The target is a bacterial acylphosphatase, a small enzyme that hydrolyses acyl phosphates. The site addressed here lies where a helix meets neighbouring β-strands, and it combines hydrophobic side chains with several charged ones. The binder is a nanobody (VHH) of 124 residues. All structures and binding outcomes described below come from prediction, and none has been measured.

Target sequence: MQRCFVRVSGKVQGVWYRASAKARAQELGLTGYVKNLEDGQVALVLQGAEPAVAQMLDWCAQGPEQAKVDRVFVDDDWGDEIFLDFSVED

Starting nanobody sequence: QVQLVESGGGLVQPGGSLRLSCAASGFFFSIHAMNWVRQPPGKGLEWVSGISGNGATTVYADSVEGRFTIIRDNDKKMVYLQMTSLKTEDTAVYYCAKDRRYVPPPTGEGFDHEGQGTQVTVSS

Structure prediction before any mutation:
């Protein structure tokens, strides 16, 4: 069971990124969240099996059709909160 | 604690080959892109190559493209640099570096190194 924090830059707000990310994360059995940041980036926390996290990161680098993803920043997340679902946050 | 240990350097003639290795520990290896950077004598750091967390995307500096190949093994937490057609200009201390990104940019940026490096000397 792995957890990471993800920050995505580019044209990623206002393009259904968060809704699409939730759908993909749920398909992969991941928990955590996705939210828009005030600087125009999207933040995610991904919690789950390592192969599922990797597949989700591949998706994050593409995004939905209308998105233009520039960079995907990752960090090991050592927080101890347990997520039971995957939510869109504001 | 992030630890990166480079090895495999040595003395080689121009046109020769070497394979460098980097053993990684202390972080979630497979989510981070990895890079090779080098420091030629009397010069600053120069980015050489990067590889995405899953290994599917590789990028190279123009000066090494076609001659060097970056490879990773996520099960063993290893990064390799296969170098061929070596030139005297390739003489440097080589470092591997953890990236903060999952996919490296096509031009290296913001790279740090944690290990002591491995010396590659290309000389007649």
């Amino acid at each position: 069971m792995q957890r990471c924090f993800v920050r995505v830059s580019g044209k990623v707000q206002g393009v259904w990124y968060r809704a699409s990310a939730k759908a993909r994360a749920q398909e992969l059995g991941l928990t955590g969240y996705v939210k828009n940041l005030e600087d125009g980036q999207v933040a995610l926390v991904l919690q789950g099996a390592e192969p599922a996290v990797a597949q989700m990161l591949d998706w994050c680098a593409q995004g939905p059709e209308q998105a233009k993803v520039d960079r995907v920043f990752v960090d090991d997340d050592w927080g101890d909160e347990i997520f039971l679902d995957f939510s869109v946050e504001d | 604690q992030v630890q990166l240990v480079e090895s495999g350097g040595g003395l080689v003639q121009p046109g020769g080959s070497l394979r460098l290795s980097c053993a990684a520990s202390g972080f979630f290896f497979s989510i981070h892109a990895m890079n090779w950077v080098r420091q030629p004598p009397g010069k600053g750091l120069e980015w050489v190559s990067g590889i995405s967390g899953n290994g599917a995307t590789t990028v190279y500096a123009d000066s090494v493209e076609g001659r060097f190949t970056i490879i990773r093994d996520n099960d063993k937490k290893m990064v390799y640099l296969q170098m061929t057609s070596l030139k005297t200009e390739d003489t440097a201390v080589y470092y591997c570096a953890k990236d903060r990104r999952y996919v490296p940019p096509p031009t290296g940026e913001g790279f740090d190194h944690e290990g002591q490096g491995t010396q590659v000397t290309v000389s007649s």

Residues are numbered sequentially along each chain, not by an antibody scheme. On the target, the helix contributes E50, V53, A54, L57, D58 and A61, the strands contribute Q2 to C4 and R71 to V74, and a loop adds D76. Each variant carries one replacement and is compared with the parent sequence, meaning the best design up to that point.

## Asparagine at position 28

The first variant changes F to N at position 28 of the binder. The phenylalanine rests against target Q2, E50 and D76 and makes a backbone hydrogen bond to D76. The modelled interface deteriorates, and the starting sequence remains the parent. No reliable pose emerges, but a small amide probably cannot cover the surface that the ring does.

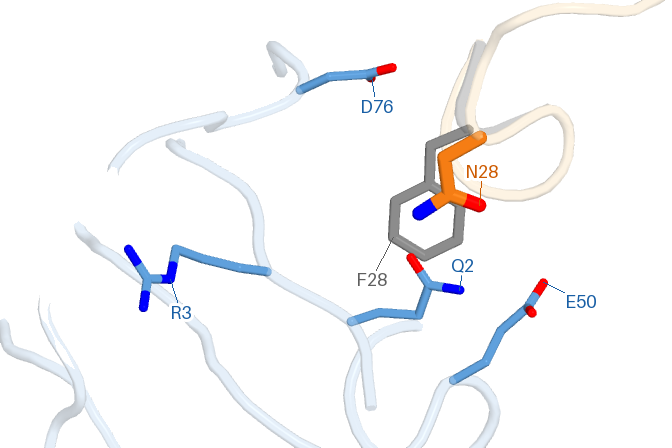
F to N at position 28, overlaid on the parent's pose, with the old side chain in gray, the new one in orange and target Q2, R3, E50 and D76 in blue. Only one of the repeated predictions is pictured each time, with dashes for its possible hydrogen bonds; the text goes by what most predictions agree on, which may be fewer bonds.

## Proline at position 103

The replacement of V to P at position 103 alters a binder residue with no consistent target contact. The modelled interface deteriorates sharply, and the nanobody cannot be placed with confidence. Lost contacts do not explain this. Proline restricts the backbone and may distort the adjoining stretch, binder residues 100 to 102, which pairs with a target strand.

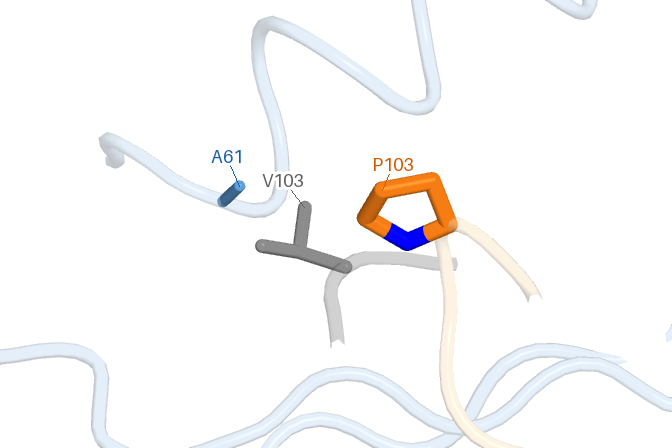
V to P at position 103, shown with target A61.

## Tyrosine at position 31

Binder I31 sits on a hydrophobic patch formed by target C4, L57 and V74. Changing I to Y at position 31 brings a large deterioration in the modelled interface. The variant has no dependable pose, and the likely difficulty is fitting a long, polar-tipped ring between helix and sheet.

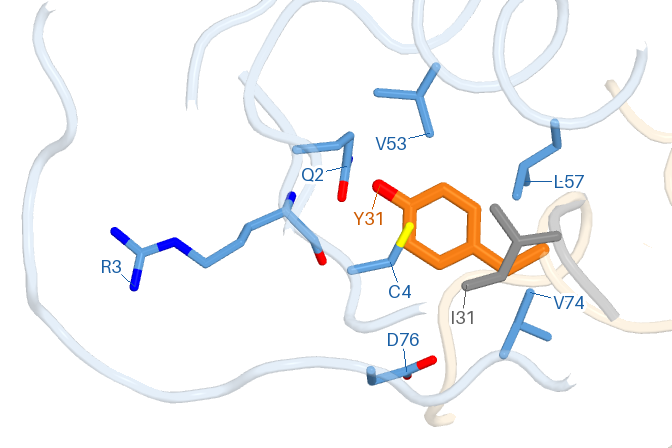
I to Y at position 31, overlaid on the parent's pose, with target residues including C4, L57 and V74.

## Aspartate at position 30

This variant changes S to D at position 30, where the serine hydrogen-bonds to target E50. The modelled interface deteriorates markedly. Although the binding geometry is uncertain, a carboxylate here would face the negative charge of E50, plausibly turning a hydrogen bond into a repulsion.

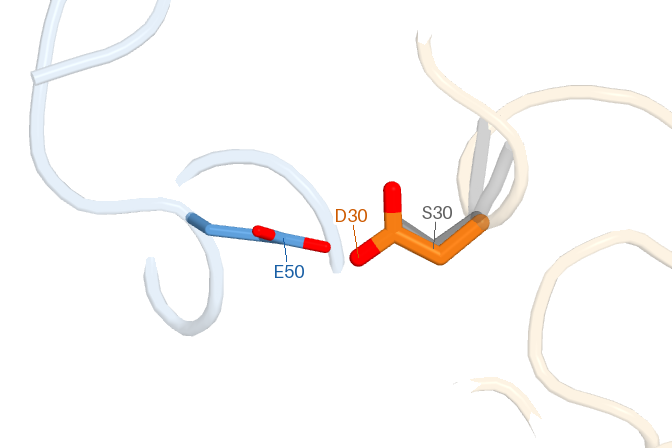
S to D at position 30, overlaid on the parent's pose beside target E50.

## Arginine at position 28

With F to R at position 28, a flexible cation takes the place of the ring lying against target Q2, E50 and D76. The result is a severe deterioration of the modelled interface, with no convincing pose. The nearby acidic residues apparently offer too little to compensate for the loss of aromatic packing.

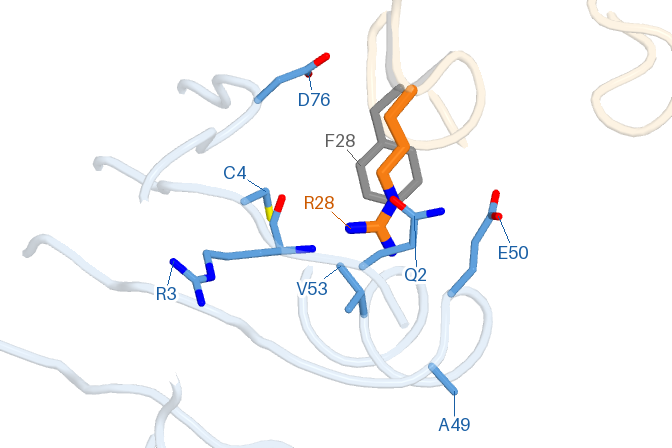
F to R at position 28, overlaid on the parent's pose, with target residues including Q2, E50, V53 and D76.

## Tryptophan at position 100

Binder R100 lies against target F73, and its backbone hydrogen-bonds to that of V74. On changing R to W at position 100, the modelled interface deteriorates greatly. The complex is not confidently predicted. A rigid indole may be too bulky to sit beside F73 while the two backbones stay paired.

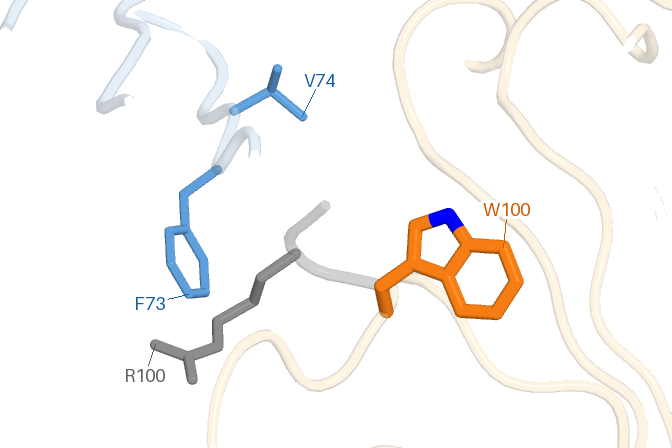
R to W at position 100, overlaid on the parent's pose near target F73 and V74.

## Alanine at position 102

The next replacement is Y to A at position 102. The tyrosine contacts target L57, D58 and V72, hydrogen-bonds to D58 and pairs with the backbone of V72. Here the modelled interface deteriorates steeply, leaving no trustworthy pose. A methyl group presumably leaves empty much of the space that the ring fills between helix and strand.

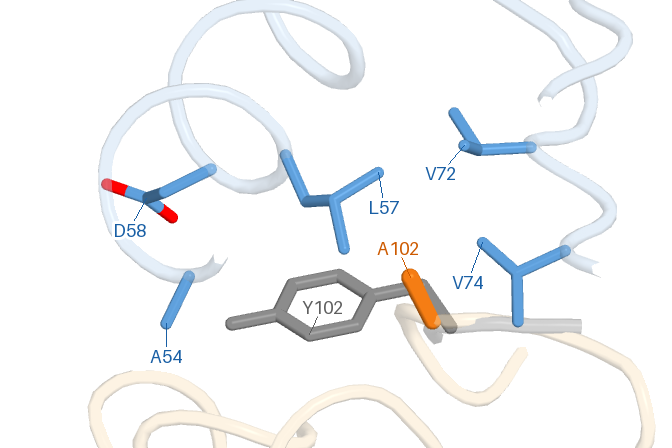
Y to A at position 102, with target A54, L57, D58, V72 and V74.

## Isoleucine at position 102

Changing Y to I at position 102 exchanges the same ring, and its hydrogen bond to target D58, for a branched aliphatic group. The modelled interface is essentially unchanged, and the parent sequence keeps tyrosine. Isoleucine touches target L57, V72 and V74 and preserves the backbone bond to V72. The added hydrophobic contact may offset the loss of the interactions with D58.

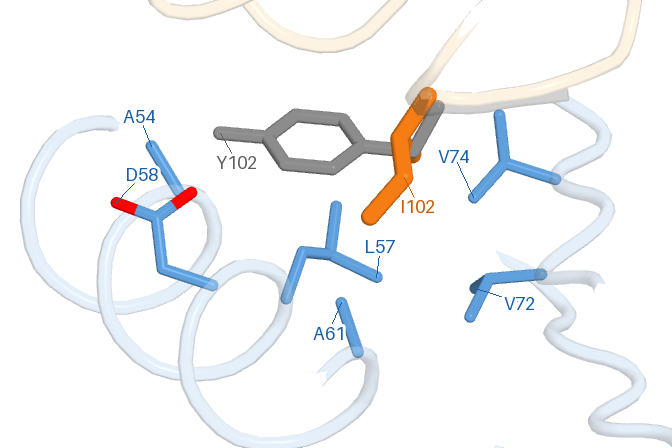
Y to I at position 102, with target residues including L57, D58, V72 and V74.

## Isoleucine at position 32

Binder H32 leans on target V74 and hydrogen-bonds to D76. The variant with H to I at position 32 shows a pronounced deterioration of the modelled interface and has no well-defined pose. Isoleucine could in principle suit V74, but it differs in shape and has no polar group for D76, and either may matter.

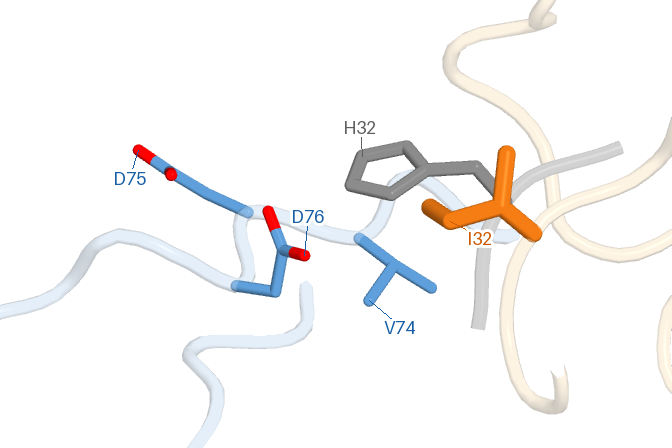
H to I at position 32, with target V74, D75 and D76.

## Lysine at position 100

This variant changes R to K at position 100, where arginine contacts target F73 and pairs with the backbone of V74. The modelled interface improves, and the variant becomes the parent sequence. Lysine makes the same contacts, so these do not account for the gain. Its slimmer side chain may be easier to accommodate, which would agree with the result for tryptophan.

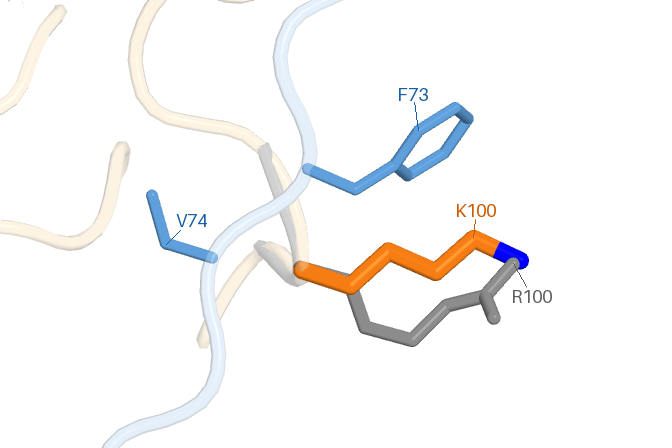
R to K at position 100, with target F73 and V74.

## Leucine at position 101

In the new parent sequence, binder R101 touches target V72 and F73 and lies close to the positive charge of R71. With R to L at position 101, the modelled interface improves substantially, and leucine is carried forward alongside K100. It packs against both R71 and F73. The replacement probably relieves charge repulsion while offering a nonpolar surface to the phenyl ring and the aliphatic part of the target arginine.

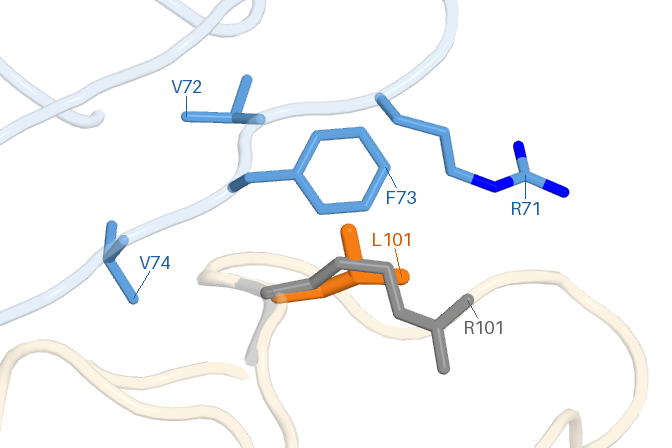
R to L at position 101, with target R71, V72, F73 and V74.

## Leucine at position 56

The replacement of A to L at position 56 enlarges a binder residue that makes no persistent contact with the target. The modelled interface stays much the same, so alanine is retained. Leucine also finds no steady partner, suggesting that this position lies outside the contact surface.

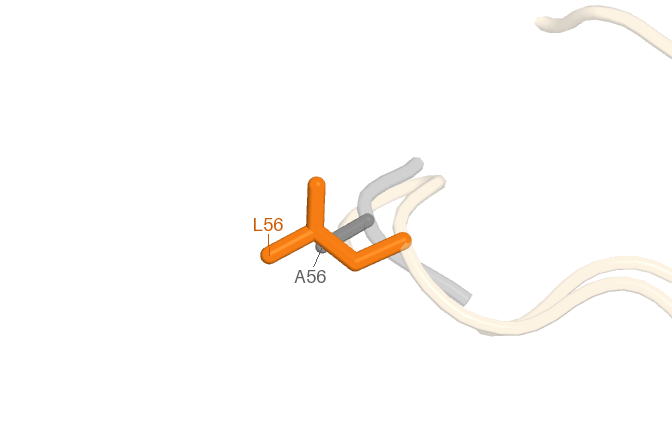
A to L at position 56, with no target residue near enough to be drawn.

## Valine at position 101

Changing L to V at position 101 shortens the side chain that rests on target R71 and F73. The modelled interface deteriorates, and leucine stays. Valine contacts V72 and F73 but not R71, which binder P105 now touches. Hydrophobic character alone seems insufficient, and the longer reach of leucine is a likely advantage.

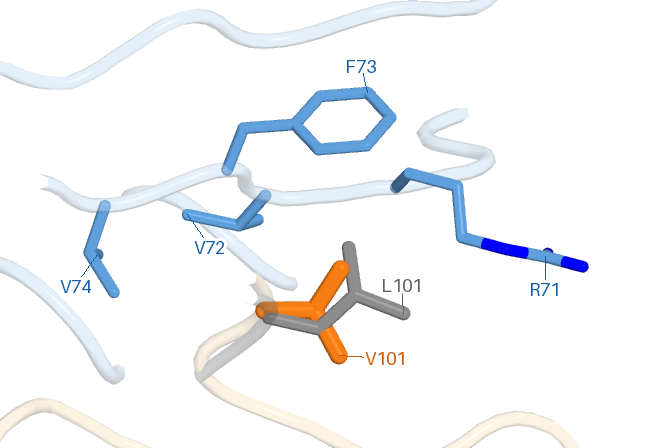
L to V at position 101, with target R71, V72, F73 and V74.

## Leucine at position 102

In the current parent sequence, binder Y102 retains its interactions with target L57, D58 and V72 and also hydrogen-bonds to the backbone of A54. After the replacement of Y to L at position 102, the modelled interface deteriorates strongly. Leucine keeps the packing with L57 and V72 and the backbone pairing, but loses A54 and D58. Unlike isoleucine, it gains no contact with V74 in return. This may explain the difference, although the two variants derive from different parents.

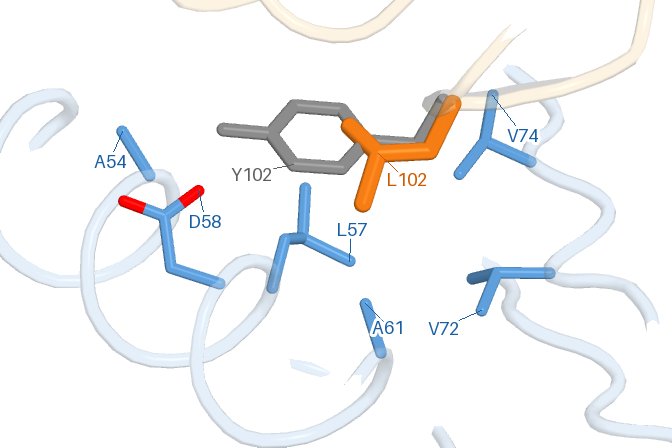
Y to L at position 102, with target residues including A54, L57, D58 and V72.

## Aspartate at position 101

The change of L to D at position 101 puts an acid where leucine meets target R71 and F73. A large deterioration of the modelled interface follows. Aspartate forms a salt bridge with R71 and still touches F73, while binder N54 and T107 gain packing against target D58 and R71, respectively. However, binder E109 loses its own salt bridge to R71. One ion pair thus appears merely to displace another, at the cost of leucine's nonpolar surface.

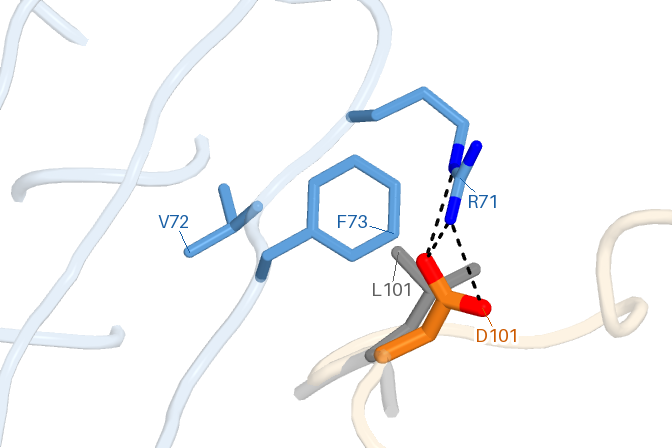
L to D at position 101, with target R71, V72 and F73.

## Lysine at position 102

This variant changes Y to K at position 102, where tyrosine links target A54, L57 and D58 on the helix with V72 on the strand. The modelled interface deteriorates heavily, and no pose can be assigned with confidence. Lysine might be expected to pair with D58, but its charge and flexibility probably suit the hydrophobic surface of L57 and V72 poorly.

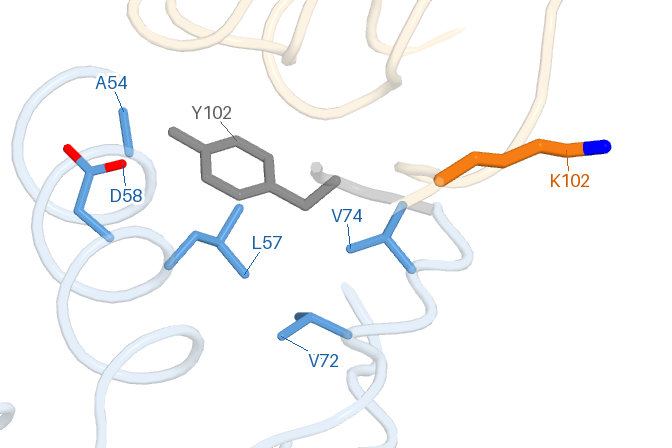
Y to K at position 102, overlaid on the parent's pose, with target A54, L57, D58, V72 and V74.

## Arginine at position 28 with K100 and L101

The replacement of F to R at position 28 is now made in the current parent sequence, where phenylalanine contacts target V53 as well as Q2, E50 and D76. Again the modelled interface deteriorates sharply, though this time there is a pose to inspect. Arginine keeps the interactions with Q2 and D76 and adds a hydrogen bond to the backbone of target R3. It no longer touches E50 or V53, and binder I31 loses contact with target C4. The ring may therefore support neighbouring packing as well as providing its own.

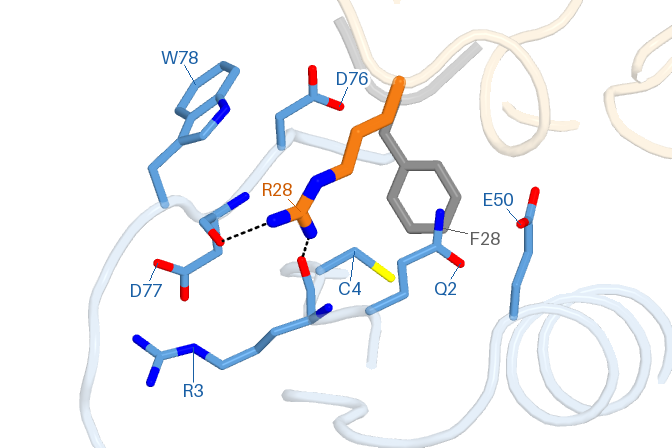
F to R at position 28, with target residues including Q2, R3, C4, E50 and D76.

## The resulting design

The best design combines R to K at position 100 with R to L at position 101. Its modelled interface is confidently predicted and greatly improved over that of the starting sequence.

Final nanobody sequence: QVQLVESGGGLVQPGGSLRLSCAASGFFFSIHAMNWVRQPPGKGLEWVSGISGNGATTVYADSVEGRFTIIRDNDKKMVYLQMTSLKTEDTAVYYCAKDKLYVPPPTGEGFDHEGQGTQVTVSS

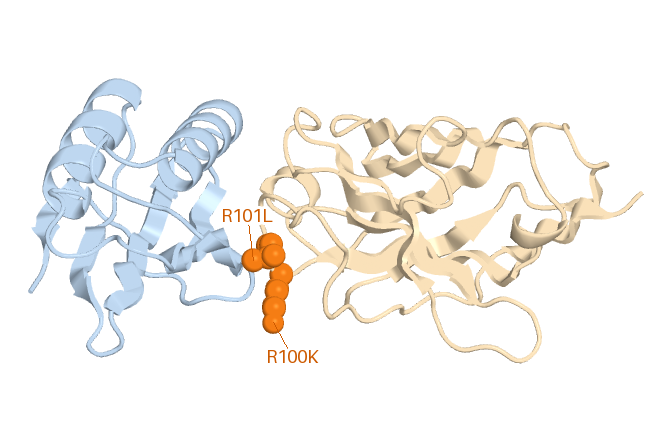
The final complex, with the target in pale blue, the binder in pale orange and the side chains that differ from the start as orange spheres.

The predictions favor a binder that engages this site mainly through two segments. In the first, an aromatic residue at position 28 covers target Q2, E50, V53 and D76, and a compact hydrophobic residue at position 31 fits against C4, L57 and V74. Binder S30 and H32 supply hydrogen bonds to the acidic E50 and D76.

In the second, positions 100 and 102 pair with the backbone of target V74 and V72. Lysine is preferred at 100, and leucine at 101, where a nonpolar side chain long enough to reach both target R71 and F73 fares best. Tyrosine at 102 combines packing with hydrogen bonds to the helix, and of the alternatives tried only isoleucine matches it, in the starting background. Binder N54 and E109 add polar contacts with target D58 and R71, though neither is varied.

The predictions disfavor either charge at position 101, an acid at 30, larger rings at 31 or 100, and proline at 103. They likewise argue against giving up the phenyl ring at 28 or the hydrogen-bonding histidine at 32, and against alanine, leucine or lysine at 102. Across the site, they favor preserving well-fitted nonpolar packing over trading it for a charge that complements a nearby target residue.